Researcher: Which surface of the target does the binder cover?

Modeller: The target is a DUF1876 domain-containing protein from Actinomycetes. The binder, an antibody Fv, lies across a helical face and reaches a neighbouring strand and loop. All structures and binding effects here come from a predictive model, with no laboratory measurement behind them.

Researcher: The target sequence is: MSSSHQTWKTKIDIEDEGRSCRAEARLQGKTSRGLVGEGSAQAKPGDEYDAAIGHELAAARALSDLSYQLLYQGARDIEAHTHQEVTELRER

The starting design is: VH: EVKLVESGGGLGQPGGSLRLSCATSGFAFSLYDMNWARQPPGKALEWLGFIRNSYFGGTTEYSASVKGRFTISRDNSQGILYLQMNTLRAEDSATYYCARLVRHELNYWGQGTSVTVSS VL: DVLMTQTPLSLPVSLGDQASISCRFSQSSFQYEPPPKVEWYLQKSGQSPKLLIYKTSNRASGVPDRFSGSGSGTDFTLKISRVEAEDLGVYYCFQSSDHSATFGGGTKLEIK

The predicted pose of the binder on its target:
Amino acid sequence: MSSSHQTWKTKIDIEDEGRSCRAEARLQGKTSRGLVGEGSAQAKPGDEYDAAIGHELAAARALSDLSYQLLYQGARDIEAHTHQEVTELRER
Amino acid sequence: EVKLVESGGGLGQPGGSLRLSCATSGFAFSLYDMNWARQPPGKALEWLGFIRNSYFGGTTEYSASVKGRFTISRDNSQGILYLQMNTLRAEDSATYYCARLVRHELNYWGQGTSVTVSS
Amino acid sequence: DVLMTQTPLSLPVSLGDQASISCRFSQSSFQYEPPPKVEWYLQKSGQSPKLLIYKTSNRASGVPDRFSGSGSGTDFTLKISRVEAEDLGVYYCFQSSDHSATFGGGTKLEIK
């Protein structure tokens, strides 16, 4: 009848505090595990804080962390599903 | 269960080379970054470097103390991590550990292999 | 490279005492580096290190709640509310980034 379709969304929340910025990248979706990646950026003492730079770098790092969290979750799910370690050597 | 087993330690000569191996089992090796660390007798742990998983390029980073002398590599098909130690120095004498270190609670260490560098 | 200073180097205690271990590291000179977070490890004699705390304050699975981690900026603390015999050994703080990692110099927790 119809094909299966899944949509996941990433919501990035960004908060500045003084000379630093913190970002959370939250994975959202019916079938997602609700994983959260975190990232941050901090201007050196004595330098002016540019919020645009802080936001860009913190968000990029949050997305990178979320990518790692997804990879680790996938690895764990594969390992649990197969009841075996997943390496090219395990099958020889 | 996750296992990491180092081998290849022993006696080395100053200026010489040794190659350490870390045999892994119980996890999807190619999906994880892998690390080397060492501990001289009676001294603190020292991180040496890591090699990224294949999905993030398999690239390496090293501590300043070993950069240019040591090389980390991996064989994802066999699940083996390597440390090539060149230009050995007396201060390289230590127990060497391989480790799976993530910024989460799922960190695993091998039992270590001893390296002694003498004149 | 990040310089980490861990204090004290030796911490003699009686069983049941509170213990506090400090880890401080240099701020990076590179603009917009992340504020650091630390892990804490315990290494007992003849054993490999064991993770106690990750991301500054989260206890690893199976770690008793008498262990707590805290800190921000460049100053981080591990506290043990009531030291037990199984807690003796050497404690290390650990910090990592996308490009490097560093252990602190260690703190030996030992009986007076």
């Amino acid at each position: 009848m119809s094909s299966s379709h899944q949509t996941w969304k990433t919501k990035i929340d960004i908060e500045d505090e003084g000379r630093s910025c913190r970002a959370e990248a939250r994975l959202q979706g019916k079938t997602s595990r609700g994983l959260v990646g975190e990232g941050s950026a901090q201007a050196k003492p004595g330098d002016e804080y540019d919020a645009a730079i802080g936001h860009e770098l913190a968000a990029a790092r949050a997305l990178s962390d979320l990518s790692y969290q997804l990879l680790y979750q996938g690895a764990r799910d594969i390992e649990a599903h197969t009841h075996q370690e997943v390496t090219e050597l395990r099958e020889r | 269960e996750v296992k990491l087993v180092e081998s290849g330690g022993g006696l080395g000569q100053p200026g010489g080379s040794l190659r350490l191996s870390c045999a892994t089992s119980g996890f999807a090796f190619s999906l994880y970054d892998m690390n080397w660390a060492r501990q001289p007798p009676g001294k603190a742990l020292e991180w040496l470097g890591f090699i990224r998983n294949s999905y993030f390029g398999g690239t390496t980073e090293y501590s300043a103390s070993v950069k240019g002398r040591f090389t980390i590599s991996r064989d994802n098909s066999q699940g083996i991590l390597y440390l090539q130690m060149n230009t050995l120095r007396a201060e390289d004498s230590a127990t060497y550990y391989c480790a799976r270190l993530v910024r989460h609670e799922l960190n695993y260490w091998g039992q270590g292999t001893s390296v002694t560098v003498s004149s | 490279d990040v310089l980490m200073t861990q204090t004290p180097l030796s911490l003699p205690v009686s069983l049941g005492d509170q213990a506090s271990i400090s880890c401080r590291f240099s701020q990076s000179s590179f603009q917009y580096e992340p504020p650091p977070k630390v892990e804490w490890y315990l290494q007992k004699s003849g054993q490999s290190p064991k993770l106690l705390i990750y991301k500054t304050s989260n206890r690893a699975s199976g770690v008793p709640d008498r262990f707590s981690g805290s800190g921000s900026g460049t100053d981080f603390t591990l506290k043990i509310s009531r030291v037990e015999a199984e807690d003796l050994g050497v404690y290390y703080c650990f910090q990592s980034s996308d490009h490097s990692a560093t252990f602190g110099g260690g703190t030996k927790l030992e009986i007076k």

Numbering runs sequentially along each chain, with H: marking the heavy chain, L: the light chain and no prefix the target. What does H:Phe29 to Asp do in CDR-H1, where the ring grazes Val86 and Thr87?

Modeller: Predicted binding is about the same, so the starting design remains the incumbent, our best so far. The aspartate makes no lasting contact. H:Tyr55 gains contacts with Ser64 and Tyr68, while H:Ser77 loses its backbone hydrogen bond to Glu88. The ring probably contributes little.

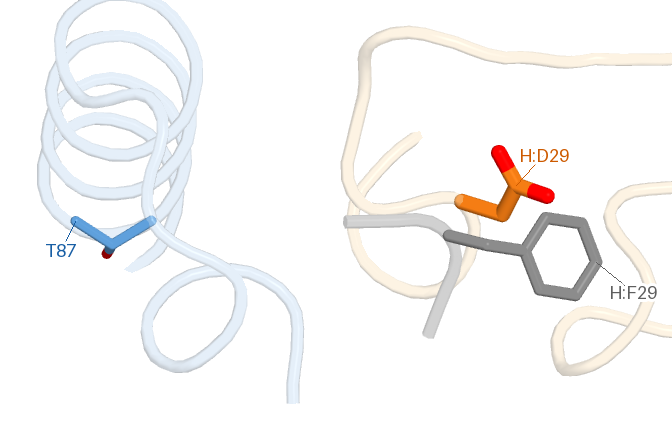
H:Phe29 to Asp near Thr87, with the old side chain gray, the new one orange and target residues blue. Throughout, dashed lines are the polar contacts of just the one model drawn; the discussion ignores those that don't recur across predictions.

Researcher: Also in CDR-H1, H:Tyr32 rests against Tyr72 on the helix. What about H:Tyr32 to Trp?

Modeller: This candidate is predicted to bind about as well as the incumbent. Tryptophan keeps Tyr72, reaches Ala75 and hydrogen-bonds to Glu79. There seems to be room for a larger ring, but the added contacts bring no clear benefit.

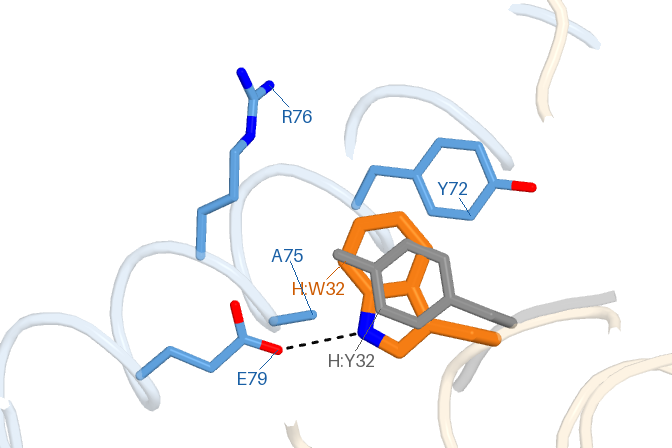
H:Tyr32 to Trp, with Tyr72, Ala75, Arg76 and Glu79.

Researcher: In CDR-L1, L:Gln31 lies against Lys44 and Asp47, hydrogen-bonding to the former's backbone and to the latter. How does L:Gln31 to Tyr fare?

Modeller: The prediction shows no real change. Tyrosine only brushes Lys44, Asp47 and Ile53, and L:Tyr32 loses its backbone pairing with Gln42. The contacts don't explain why these losses are tolerated.

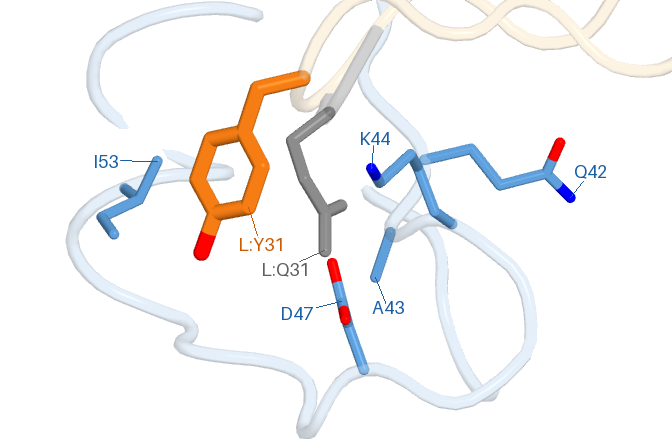
L:Gln31 to Tyr, with Gln42, Ala43, Lys44, Asp47 and Ile53.

Researcher: And H:Phe29 to Ser, again replacing the ring that skims Val86 and Thr87?

Modeller: It is predicted to bind no differently. Serine has no stable partner, and the bond from H:Ser77 to Glu88 disappears again. With both aspartate and serine tolerated, this position looks peripheral.

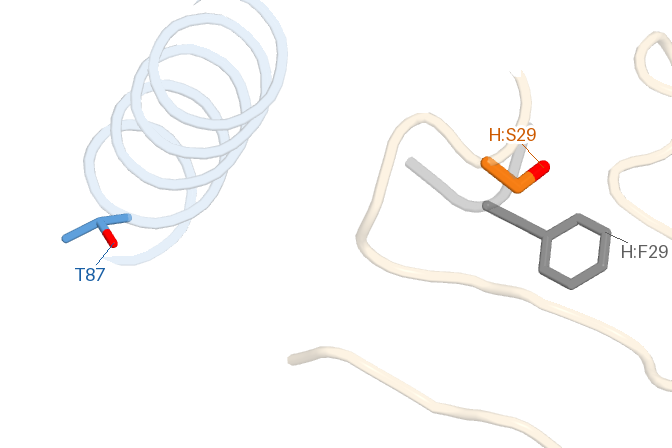
H:Phe29 to Ser, beside Thr87.

Researcher: What about L:Gln31 to Ser, at the glutamine bonded to Lys44 and Asp47?

Modeller: That is predicted to bind better and becomes the incumbent. Serine keeps the hydrogen bonds to the Lys44 backbone and Asp47, and still lies against Lys44, though no longer against Asp47. A short side chain may make those bonds while giving up less freedom of movement, an advantage tyrosine would not share.

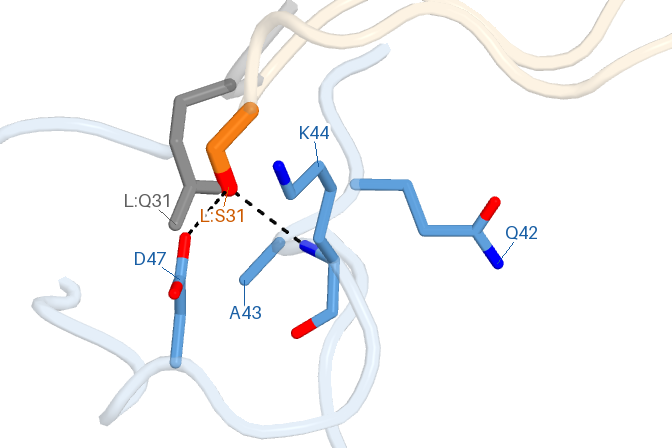
L:Gln31 to Ser, with Gln42, Ala43, Lys44 and Asp47.

Researcher: The backbone of H:Ala28, in CDR-H1, hydrogen-bonds to Glu79. What happens with H:Ala28 to Ser?

Modeller: Predicted binding holds level, so the alanine stays. Serine has only a glancing contact with Glu79. Neither the lost bond nor the added hydroxyl seems to matter much here.

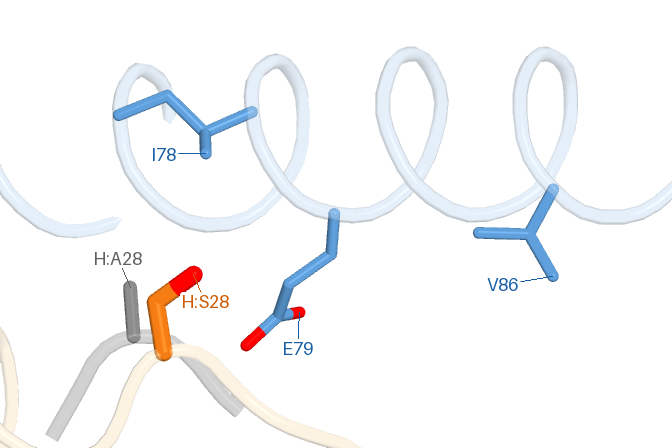
H:Ala28 to Ser, with Ile78, Glu79 and Val86.

Researcher: L:Tyr32 in CDR-L1 sits among Ala41, Ala43, Tyr49, Ile53, Gly54 and Leu57. Its hydroxyl bonds to the Asp50 backbone, and its own backbone bonds to Arg61 and the Gln42 backbone. What does L:Tyr32 to Ile give?

Modeller: The candidate is predicted to bind worse. Isoleucine just grazes Arg61, and L:Ser31 loses hold of Lys44. New contacts from H:Asp33 to Tyr68 and H:His104 to Asp65 do not compensate. A shorter, branched side chain probably cannot fill this pocket between strand and helix.

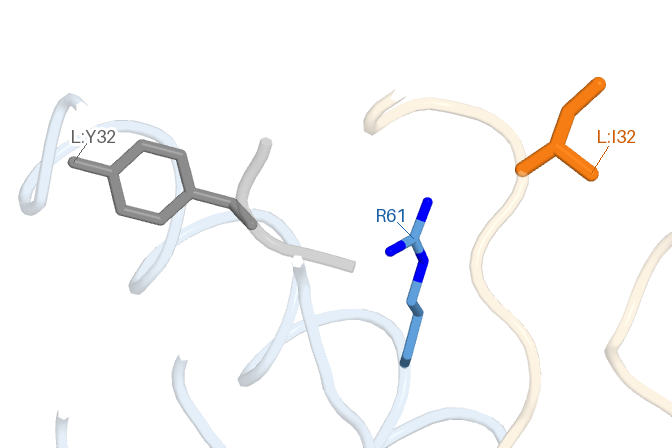
L:Tyr32 to Ile near Arg61, with the old binder laid onto the new pose.

Researcher: And L:Tyr32 to Phe, in that same pocket?

Modeller: It too is predicted to bind worse. The ring keeps its neighbours, also touches Asp50, and retains the backbone bonds to Gln42 and Arg61. What goes is the hydroxyl's bond to Asp50, which suggests that filling the pocket is not enough.

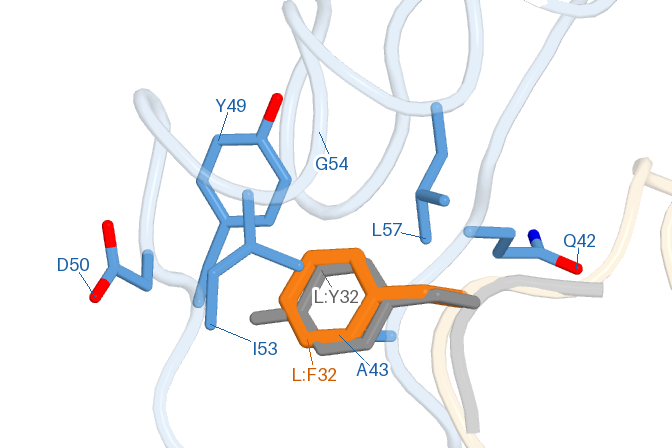
L:Tyr32 to Phe, with Gln42, Ala43, Tyr49, Asp50, Ile53, Gly54 and Leu57.

Researcher: How about L:Tyr32 to Gln, replacing the ring and its bond to Asp50 with an amide?

Modeller: Again, the prediction is for worse binding. Glutamine bonds to the backbones of Asp50 and Gly54 and touches Gln42, Ala43 and Tyr49, but no longer lies against Ala41, Ile53 or Leu57. L:Ser31 also loses Lys44, while H:Asp33 meets Tyr68. The pocket appears to need a hydrophobic ring and a polar tip together.

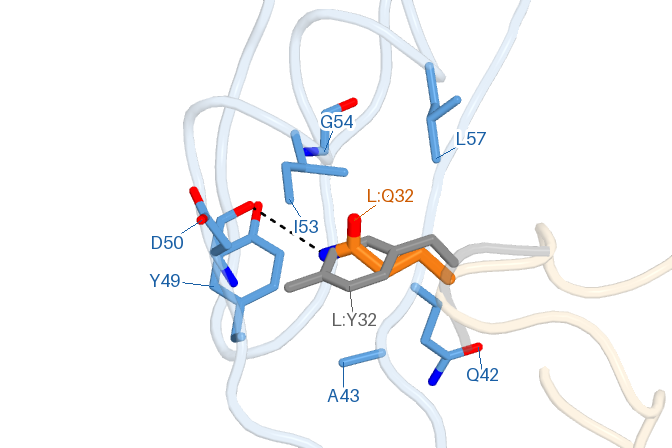
L:Tyr32 to Gln, with Gln42, Ala43, Tyr49, Asp50, Ile53, Gly54 and Leu57.

Researcher: H:Phe27 in CDR-H1 lightly touches Glu79 and Val86. What of H:Phe27 to His?

Modeller: It is predicted to bind much like the incumbent. Histidine hydrogen-bonds to Glu85 through its backbone, which needs no particular side chain. This edge of the interface seems undemanding.

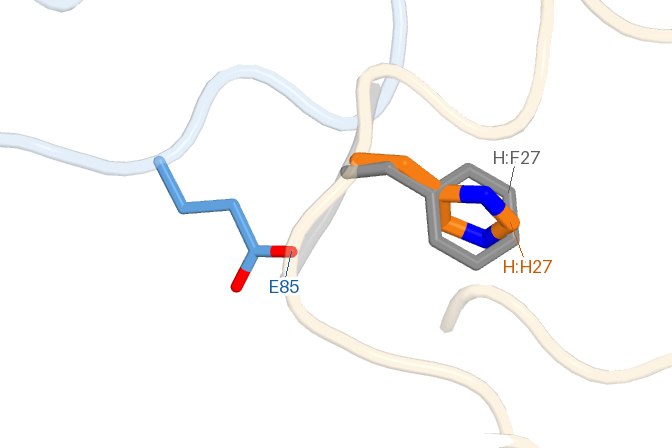
H:Phe27 to His near Glu85, with the old binder laid onto the new pose.

Researcher: What does L:Tyr32 to Thr do, where the tyrosine spans the pocket from Ala41 to Leu57?

Modeller: That candidate is predicted to bind far worse. The model cannot place it reliably on the target, so there are no contacts to interpret. Threonine presumably neither fills the pocket nor reaches Asp50.

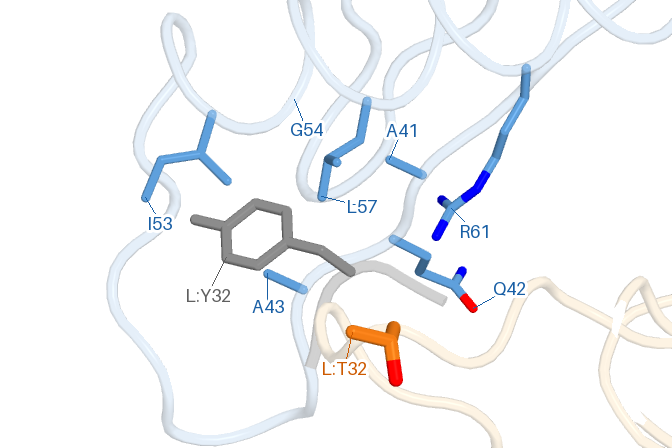
L:Tyr32 to Thr laid onto the earlier design's pose, with Ala41, Gln42, Ala43, Ile53, Gly54, Leu57 and Arg61.

Researcher: Nearby in CDR-L1, L:Phe30 brushes Lys44. Does L:Phe30 to Tyr matter?

Modeller: Predicted binding is essentially unchanged. The tyrosine makes no persistent target contact, so its hydroxyl probably has nothing to offer. Elsewhere, H:Phe56 comes against Ser64.

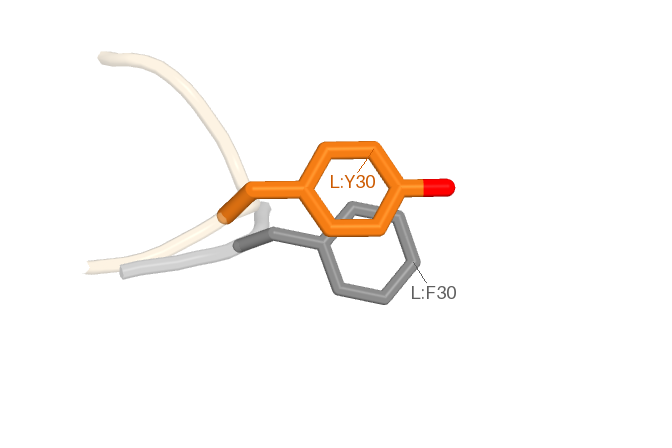
L:Phe30 to Tyr, with no target residue close enough to be drawn.

Researcher: In CDR-H2, H:Phe56 leans on Tyr68. What about H:Phe56 to Arg?

Modeller: The two are predicted to bind about equally, and the incumbent stands. Arginine trades Tyr68 for a hydrogen bond to Ser64, while H:Phe29 pairs backbones with Thr87 and H:Tyr55 meets Glu91. These gains may offset the lost ring contact.

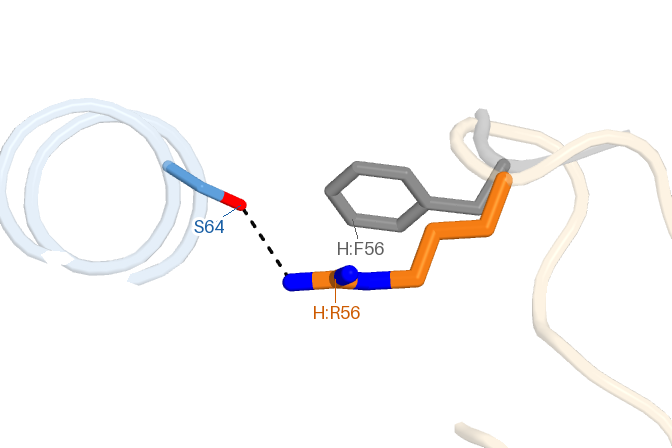
H:Phe56 to Arg near Ser64, with the old binder laid onto the new pose.

Researcher: H:Leu31 in CDR-H1 sits against Leu71 and Ala75. How does H:Leu31 to Phe compare?

Modeller: It is predicted to bind better, and it carries forward alongside L:Ser31. Phenylalanine keeps those neighbours and extends to Ile78. H:Ala28 also settles against Glu79, H:Asp33 against Tyr68 and H:Phe56 against Ser67. The larger ring probably covers this hydrophobic stripe of the helix more fully and helps seat the heavy chain.

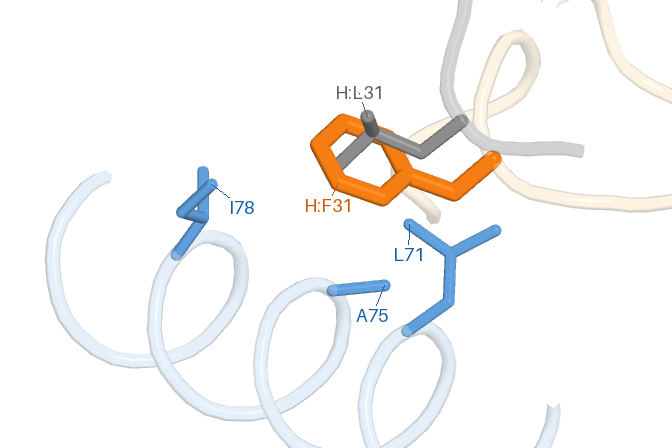
H:Leu31 to Phe, with Leu71, Ala75 and Ile78.

Researcher: H:Phe56 now touches Ser67, Tyr68 and Leu71. What happens with H:Phe56 to Lys?

Modeller: Here the candidate is predicted to bind worse. Lysine keeps only Tyr68, and H:Asp33 loses its hydrogen bond and close contact with that residue, though H:Tyr55 gains Glu91. Arginine's tolerance argues against blaming charge alone. Lysine lacks its bond to Ser64, and the ring being replaced has more to lose in this incumbent.

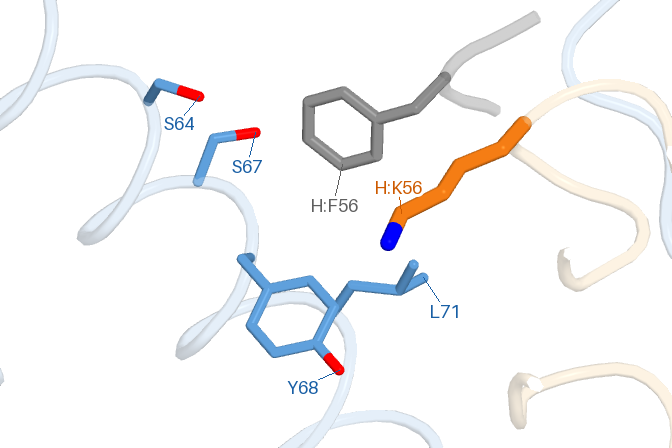
H:Phe56 to Lys, with Ser64, Ser67, Tyr68 and Leu71.

Researcher: And L:Tyr32 to Ala, at the tyrosine that fills the pocket and bonds to Asp50?

Modeller: Worse binding is predicted. Alanine has no lasting contact, and the binder shifts. L:Phe30 moves against Ala41, Gln42 and Ala43, while L:Ser29 and L:Ser31 lose their hydrogen bonds to the target loop. The tyrosine seems to hold CDR-L1 in register.

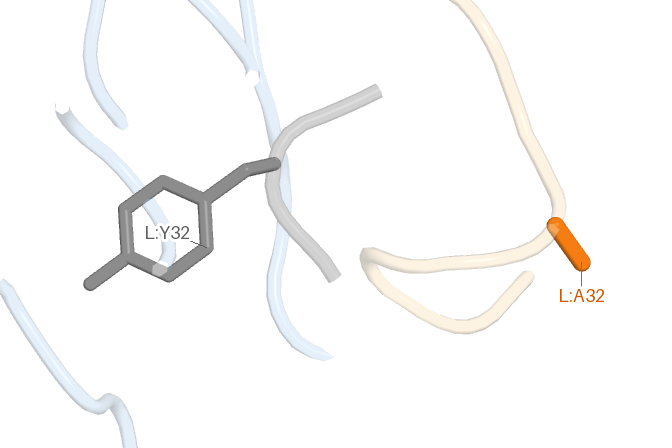
L:Tyr32 to Ala, with the old binder laid onto the new pose and no target residue close enough to be drawn.

Researcher: L:Pro35 in CDR-L1 rests on Ser40 and Gln42 of the strand. What does L:Pro35 to Ile do?

Modeller: This substitution is predicted to bind better and joins the incumbent. Isoleucine keeps those contacts, reaches Ser20 and Arg22 on another strand, and forms a backbone hydrogen bond to Ser40. Unlike proline it has a backbone NH to donate, and its branched shape suits strands, so both may help. H:Leu106 also meets Tyr72, although L:Lys37 comes near the like-charged Arg22.

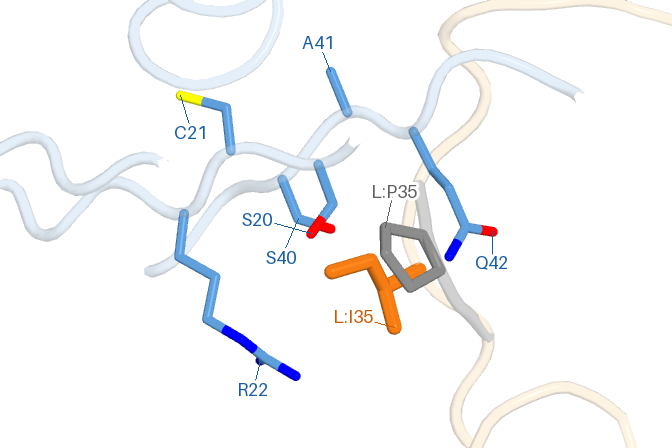
L:Pro35 to Ile, with Ser20, Cys21, Arg22, Ser40, Ala41 and Gln42.

Researcher: Which design is best overall?

Modeller: The one combining L:Gln31 to Ser, H:Leu31 to Phe and L:Pro35 to Ile. It is predicted to bind far better than the start, with moderate confidence in the modelled interface.

Its sequence is: VH: EVKLVESGGGLGQPGGSLRLSCATSGFAFSFYDMNWARQPPGKALEWLGFIRNSYFGGTTEYSASVKGRFTISRDNSQGILYLQMNTLRAEDSATYYCARLVRHELNYWGQGTSVTVSS VL: DVLMTQTPLSLPVSLGDQASISCRFSQSSFSYEPIPKVEWYLQKSGQSPKLLIYKTSNRASGVPDRFSGSGSGTDFTLKISRVEAEDLGVYYCFQSSDHSATFGGGTKLEIK

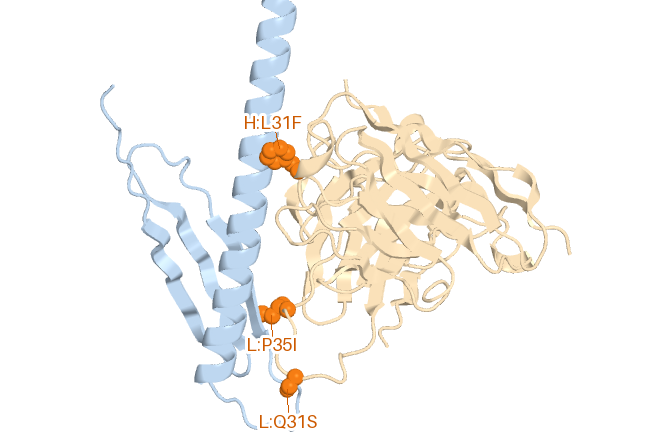
The final complex, with the target pale blue, the binder pale orange and the side chains that differ from the start as orange spheres.

Researcher: So what does this target want from a binder?

Modeller: The predictions favor, above all, L:Tyr32, with its ring in the pocket between strand and helix and its hydroxyl reaching the loop backbone. Beside it, they favor a small hydrogen-bonding residue, L:Ser31, for Lys44 and Asp47, and a branched hydrophobic one with a free backbone NH, L:Ile35, over the strands.

Along the helix, they favor aromatic cover: H:Phe31 on Leu71, Ala75 and Ile78, H:Phe56 on Ser67, Tyr68 and Leu71, and tyrosine or tryptophan at heavy-chain position 32 on Tyr72. The substitutions at H:Phe27, H:Ala28, H:Phe29 and L:Phe30 bring no predicted gain. The changes to avoid are lysine in place of H:Phe56 and any loss of the ring or hydroxyl of L:Tyr32.